Designing a minibinder against the thioesterase THEM4

The target is a bacterial acyl-coenzyme A thioesterase, THEM4, or possibly one domain of it: MTENFRNISKVGFMKHNGGLEFRKISDTEFEFTTTIKEFHMNAGGVTHGGFVMSMLDSGMGTSAHQVIKGRAVTISLNTNFIGGSKVGDKIIGYAKIKKHTNTLIFMYGEIKCEDKLLATAEGIWKKI

The starting design is a minibinder of 92 residues: QSDELEEALLAFMKIVDGNEKFLEKMTELADKVLKSDSAQLYRAILSLLEAGIEAGNSADEEGAADILEEYLEDMAAIVSYYEENGDFDINQ

The site lies mostly on the target's β-strands. From the binder's third helix, Gln40 rests against target Asn78, and Leu48 against target Ile75 and Lys126. On the binder's fourth helix, Glu70 and Asp74 form salt bridges with target Lys126, Ile78 covers target Leu104, Phe106 and Ile124, and Tyr81 hydrogen-bonds to target Lys98 and Glu122. A binder loop then lays Phe88 across the neighbouring strands. All structures and effects on binding here are computed rather than measured, and they may be mistaken. Each design is built on, and compared with, the best one so far, which we call the incumbent.

1. Is mutating alanine 44 to phenylalanine, in the binder's third helix, favourable for binding? No, it is predicted to be unfavourable. The alanine only grazes target Ile75, Ser76 and Ile124, whereas the ring presses against them. Binder Tyr81 also settles against target Lys98, but binder Gln40 loses target Asn78, and binder Leu48 and Tyr71 lose target Lys126. The ring probably acts as a wedge, making its own contacts at its neighbours' expense. Alanine stays.

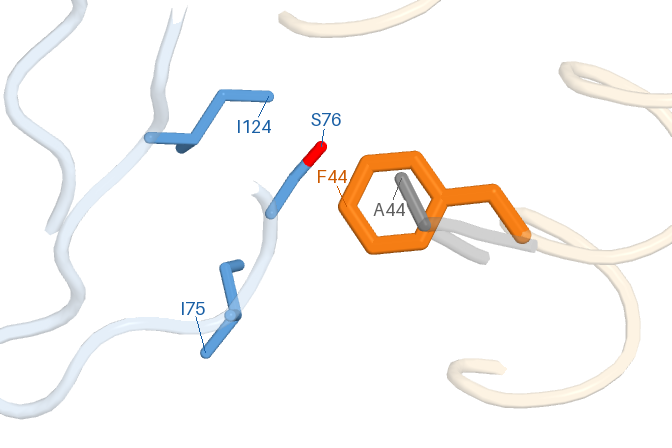
Alanine 44 to phenylalanine is shown with the old side chain in gray, the new one in orange, and target Ile75, Ser76 and Ile124 in blue. Here and below, any dashes link polar atoms that lie close in one sampled model; the text goes by what most predictions agree on, which may be fewer bonds.

2. Where does serine 47 to asparagine belong: stronger binder, weaker binder or no change? Stronger binder, by prediction. From the third helix, serine scarcely reaches target Ile75. Asparagine lies against that residue and hydrogen-bonds to its backbone. Even a hydrophobic residue offers polar main-chain groups, and the longer amide side chain seems able to reach one. The design with Asn47 becomes the incumbent.

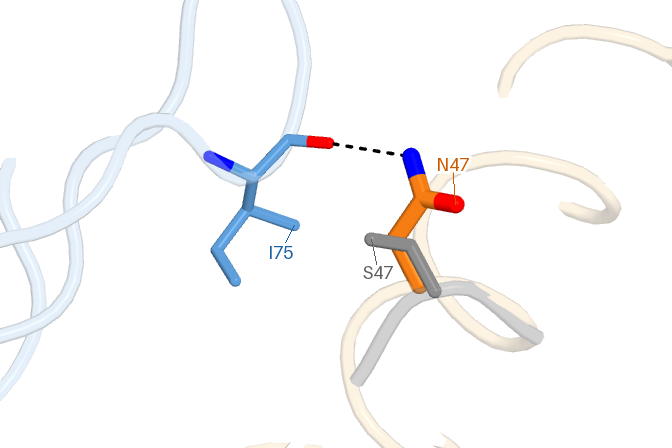
Serine 47 to asparagine is shown beside target Ile75.

3. Does alanine 77 to aspartate, in the fourth helix, raise binding? It doesn't; computed binding is about flat. Alanine brushes target Lys99, Thr101, Leu104 and Phe106, while aspartate makes firmer contact with target Thr101. No salt bridge to the nearby lysine appears, so the added charge may have little to offer. The incumbent keeps its alanine.

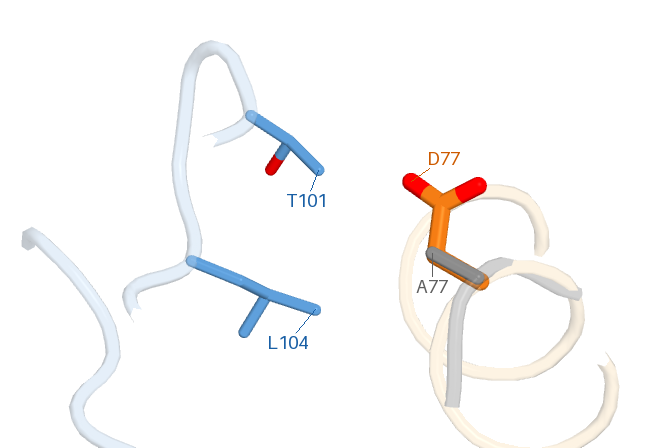
Alanine 77 to aspartate is shown with target Thr101 and Leu104.

4. Suppose we mutate glutamate 70 to alanine, also in the fourth helix: gain, loss or no real change? A large predicted loss. Glutamate leans on target Thr103 and pairs its negative charge with target Lys126. With alanine, the binder can no longer be placed reliably on the target, so there are no new contacts to read. A methyl group has neither the reach nor the charge for that salt bridge, which is the likely trouble. The incumbent stands.

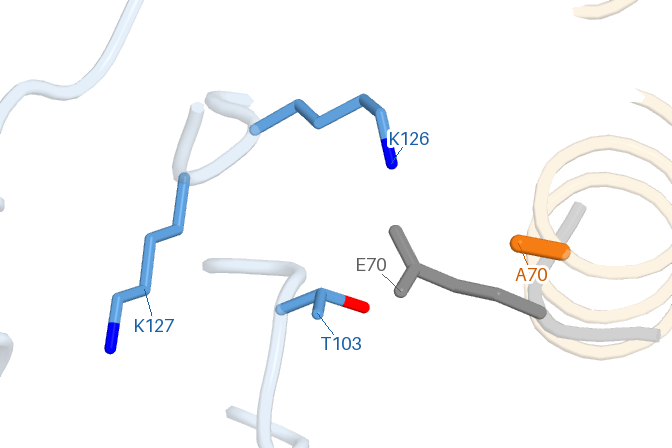
Glutamate 70 to alanine is shown with target Thr103, Lys126 and Lys127.

5. Does glutamate 70 to threonine leave a worse binder than the incumbent? Yes, it is expected to bind worse. Threonine keeps only a glancing contact with target Lys126, giving up both the salt bridge and the contact with target Thr103. A short, neutral side chain, even a polar one, appears to be no substitute for a long acidic one. Glutamate remains.

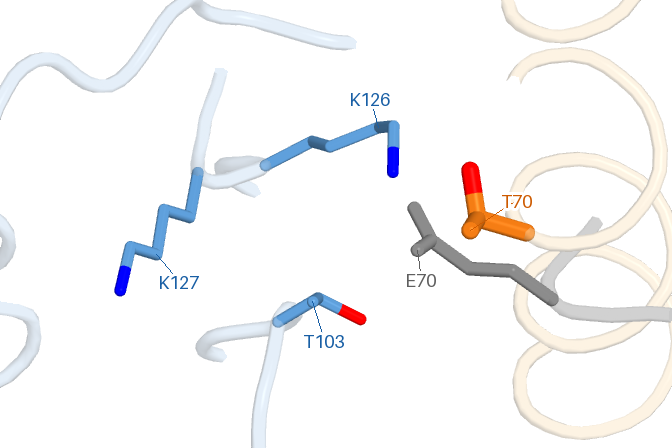
Glutamate 70 to threonine is shown with target Thr103, Lys126 and Lys127.

6. Would you call glutamate 70 to aspartate a favourable mutation? The prediction says no, unfavourable. Aspartate carries the same charge on a side chain one methylene shorter, and it holds no lasting contact with target Lys126, Thr103 or anything else across the interface. The inference is that the charge helps only when the side chain is long enough to deliver it. The mutation is dropped.

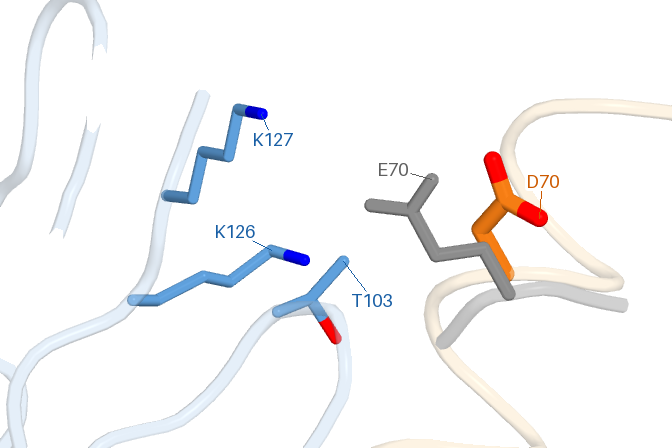
Glutamate 70 to aspartate is shown with target Thr103, Lys126 and Lys127.

7. How would you sort glutamate 70 to isoleucine: stronger, weaker or unchanged? A far weaker binder, as modelled. Where glutamate engages target Thr103 and Lys126, the isoleucine design yields no dependable bound arrangement. Like alanine, threonine and aspartate, isoleucine lacks the combination of length and negative charge. The two nonpolar replacements fare worst, which suggests that polarity softens the loss. The incumbent keeps Glu70.

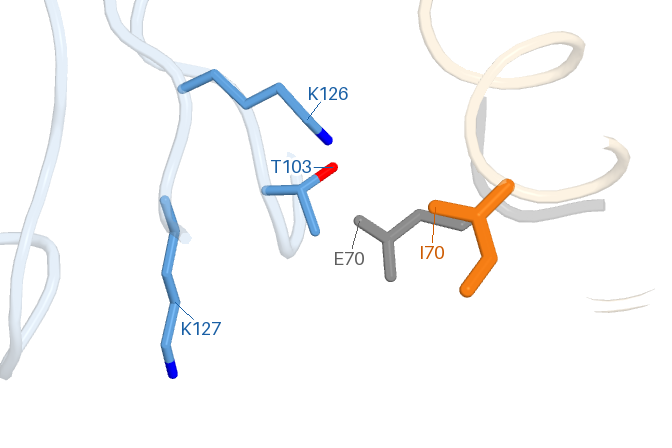
Glutamate 70 to isoleucine is shown with target Thr103, Lys126 and Lys127.

8. Does binding rise with aspartate 74 to tyrosine, one turn along the fourth helix? It doesn't; predicted binding falls sharply. Aspartate hydrogen-bonds to target Thr103, sits against target Leu104 and Lys126, and forms a salt bridge with that lysine. How the tyrosine design would sit on the target is uncertain. Plausibly, it suffers both from losing the charge and from forcing a large ring into a small residue's place. Aspartate stays.

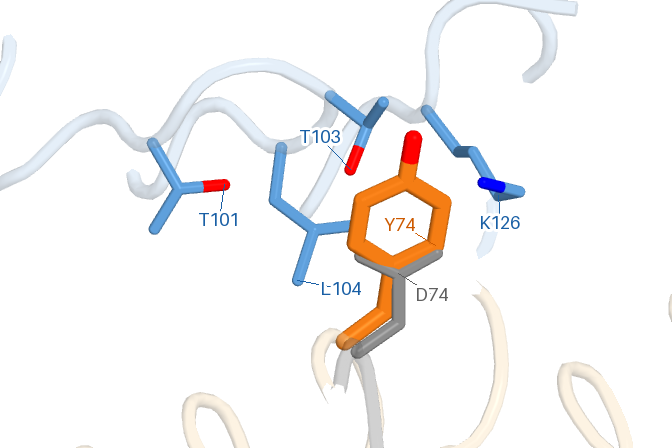
Aspartate 74 to tyrosine is shown laid onto the earlier design's pose, with target Thr101, Thr103, Leu104 and Lys126.

9. Say we change tyrosine 81 to histidine: does binding gain, lose or hold steady? It loses, according to the calculation. This fourth-helix tyrosine lies against target Lys99, Phe106 and Glu122, and hydrogen-bonds to the glutamate. Histidine preserves that bond and the contact with target Phe106, but not the rest of the packing. Elsewhere, binder Asn47 fits less closely against target Ile75. The larger ring seems to contribute something beyond its hydrogen bond, and the incumbent retains it.

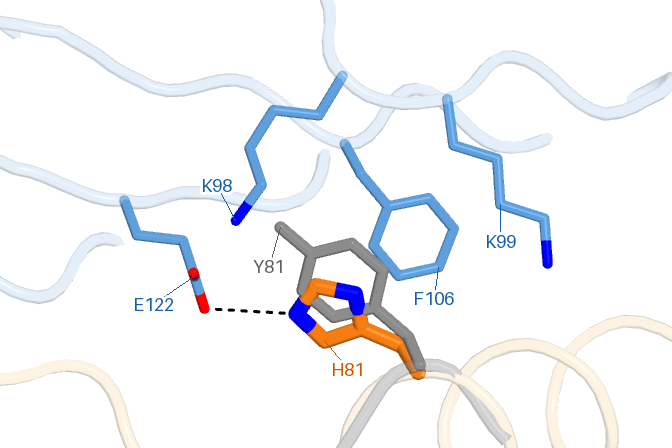
Tyrosine 81 to histidine is shown with target Lys98, Lys99, Phe106 and Glu122.

10. Is the design worse than the incumbent after glutamine 40 to threonine, in the third helix? Yes, it is predicted to bind worse. Glutamine rests on target Asn78, while threonine only skims target Ser76 and Asn78. The changes spread: binder Tyr81 gains packing against target Lys98 but loses its hydrogen bond and packing with target Glu122, and binder Phe88 parts from target Tyr108. Glutamine's reach may help seat this whole end of the interface. It stays.

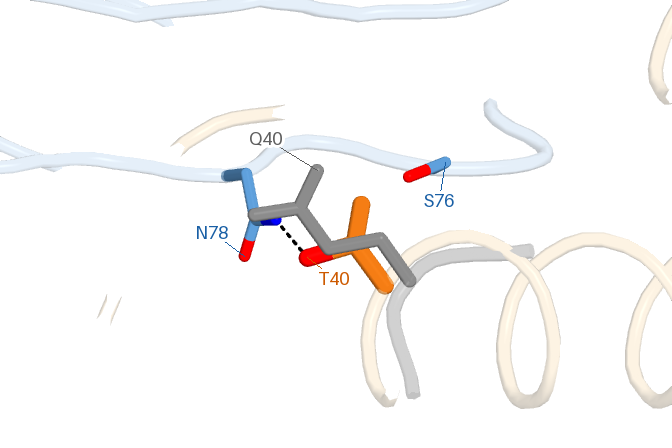
Glutamine 40 to threonine is shown with target Ser76 and Asn78.

11. Is phenylalanine 88 to serine, in the loop after the fourth helix, a favourable change? No, the computed effect is unfavourable. The ring spreads over target Asn78, Tyr108, Thr120, Ala121 and Glu122. Serine keeps only target Glu122, and binder Tyr81 loses its own packing against that residue. A small hydroxyl side chain presumably leaves bare much of the surface that the ring buries. The incumbent is unchanged.

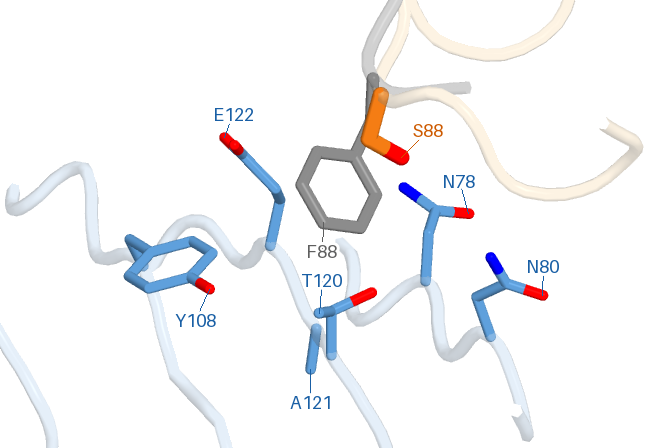
Phenylalanine 88 to serine is shown with target Asn78, Asn80, Tyr108, Thr120, Ala121 and Glu122.

12. Take aspartate 74 to glutamate together with alanine 77 to arginine: stronger binder, weaker binder or no change? A much weaker binder is predicted. In the incumbent's fourth helix, Asp74 bonds to target Thr103 and Lys126, and Ala77 sits lightly by target Lys99, Thr101, Leu104 and Phe106. The double mutant has no trustworthy placement on the target. A longer acid might spoil the bonding geometry, or arginine might crowd the surface and repel target Lys99, but this design cannot separate the two. Neither mutation is kept.

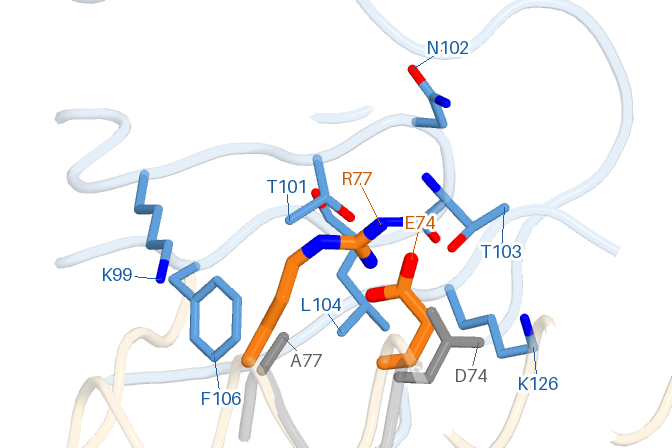
Aspartate 74 to glutamate and alanine 77 to arginine are shown laid onto the earlier design's pose, with target residues including Lys99, Thr101, Thr103, Leu104, Phe106 and Lys126.

13. Does pairing glutamate 50 to leucine with tyrosine 82 to alanine raise binding? It doesn't; it lowers modelled binding greatly. Position 50, in the third helix, has no persistent target contact with either side chain. Binder Tyr82, in the fourth, makes faint contact with target Asn78 and Ile124, which alanine loses. Binder Tyr81 trades its hydrogen bond and packing with target Glu122 for packing against target Lys98, and binder Phe88 loses target Asn78. Perhaps the tyrosine at 82 braces its neighbours, though the blame cannot be assigned to either mutation alone. Both are dropped.

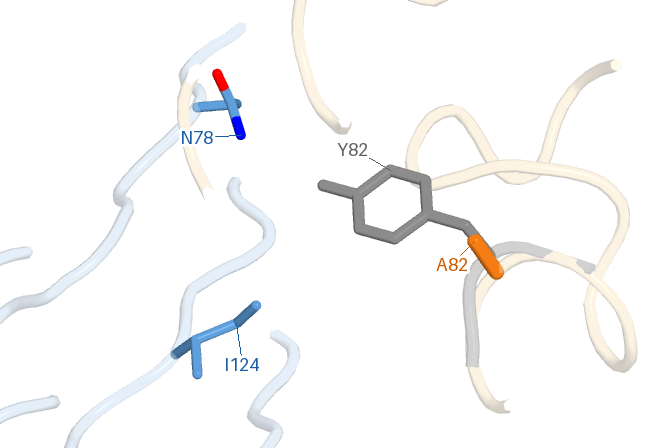
Tyrosine 82 to alanine is shown with target Asn78 and Ile124.

14. If we mutate phenylalanine 88 to leucine, is that a gain, a loss or no real change? A loss in predicted binding, and a large one. From the loop, leucine still meets target Asn78, Ala121 and Glu122 and adds target Thr79, but it misses target Tyr108 and Thr120. Serine misses those too, so the broad aromatic ring may be what suits this patch. The contacts do not explain why leucine fares worse than serine. Phenylalanine stays.

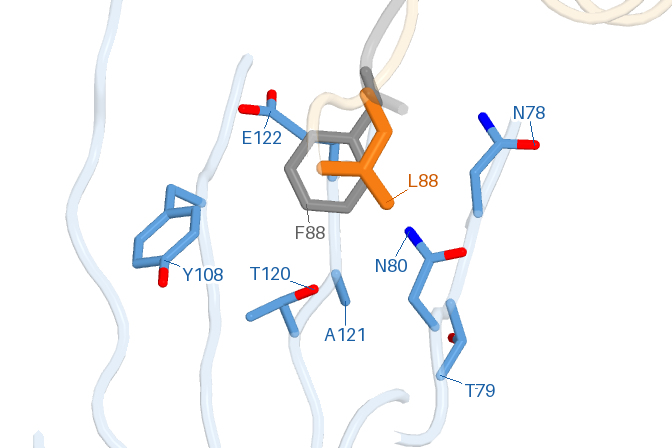
Phenylalanine 88 to leucine is shown with target Asn78, Thr79, Asn80, Tyr108, Thr120, Ala121 and Glu122.

15. With glutamate 20 to proline and glycine 56 to tyrosine, is the design a worse binder than the incumbent? No, it is expected to bind better. Position 20 is in the binder's second helix and position 56 in its third, and neither keeps contact with the target before or after. The contacts therefore offer no explanation. An effect on the binder's own fold is possible, but neither mutation can be credited separately. Both join Asn47 in the new incumbent.

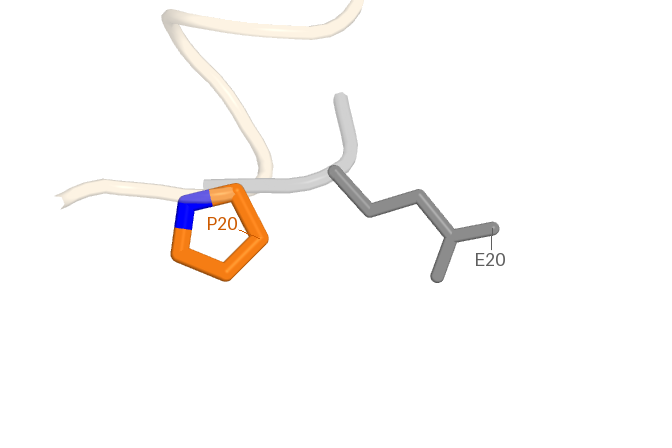
Glutamate 20 to proline is shown, with no target residue near enough to be drawn.

16. Could alanine 51 to leucine, in the third helix, be called favourable for binding? Yes, it is predicted to be favourable. Alanine has no regular contact with the target, whereas leucine just reaches target Val73 and Ile75. The touch is light, but these are all hydrophobic side chains, so covering a little more nonpolar surface is a reasonable explanation. Leu51 is carried forward.

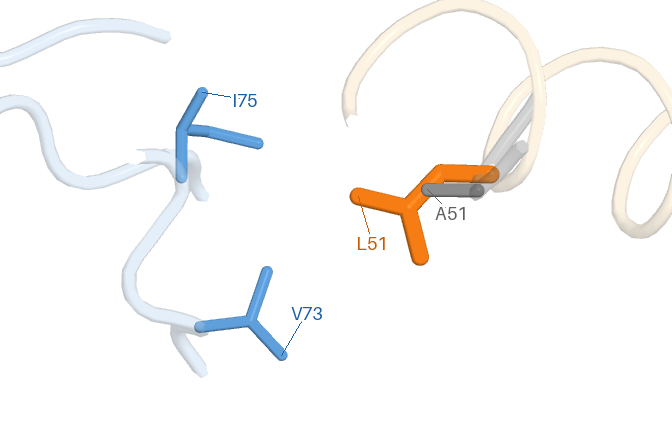
Alanine 51 to leucine is shown with target Val73 and Ile75.

The best design overall combines glutamate 20 to proline, serine 47 to asparagine, alanine 51 to leucine and glycine 56 to tyrosine. It is predicted to bind far better than the start, and its interface is modelled with confidence.

Its sequence is: QSDELEEALLAFMKIVDGNPKFLEKMTELADKVLKSDSAQLYRAILNLLELGIEAYNSADEEGAADILEEYLEDMAAIVSYYEENGDFDINQ

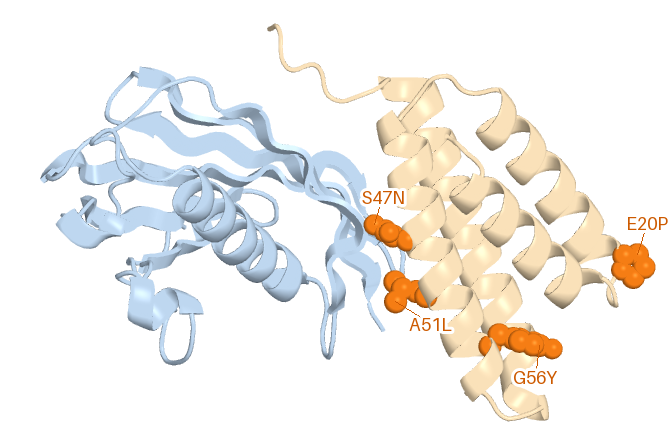
The whole final complex is shown with the target in pale blue, the binder in pale orange, and the side chains that differ from the start as orange spheres.

What, then, does this target want from a binder? Around target Lys126 and Thr103, the predictions favour acidic side chains: a glutamate at binder position 70, where reach seems to matter along with charge, and an aspartate at 74. They favour large aromatic rings across the strands, with binder Tyr81 on target Phe106 and Glu122, and binder Phe88 spanning the patch around target Tyr108 and Thr120. Between the acids and the rings, binder Ile78 covers hydrophobic surface, though no mutation tests it.

Along the binder's third helix, the predictions favour a glutamine at 40 against target Asn78, a small residue at 44, an asparagine at 47 to meet the backbone of target Ile75, and a leucine at 51 near target Val73. Binder Pro20 and Tyr56 are favoured as a pair, for reasons the interface does not reveal. The predictions count against shortening or neutralising binder Glu70, putting a bulky ring at 44 or 74, and shrinking the side chains at 40, 81 or 88. They also count against the paired mutations at 74 and 77, and at 50 and 82. Even mild-looking swaps, such as glutamate to aspartate or phenylalanine to leucine, can cost predicted binding when the original side chain already fits.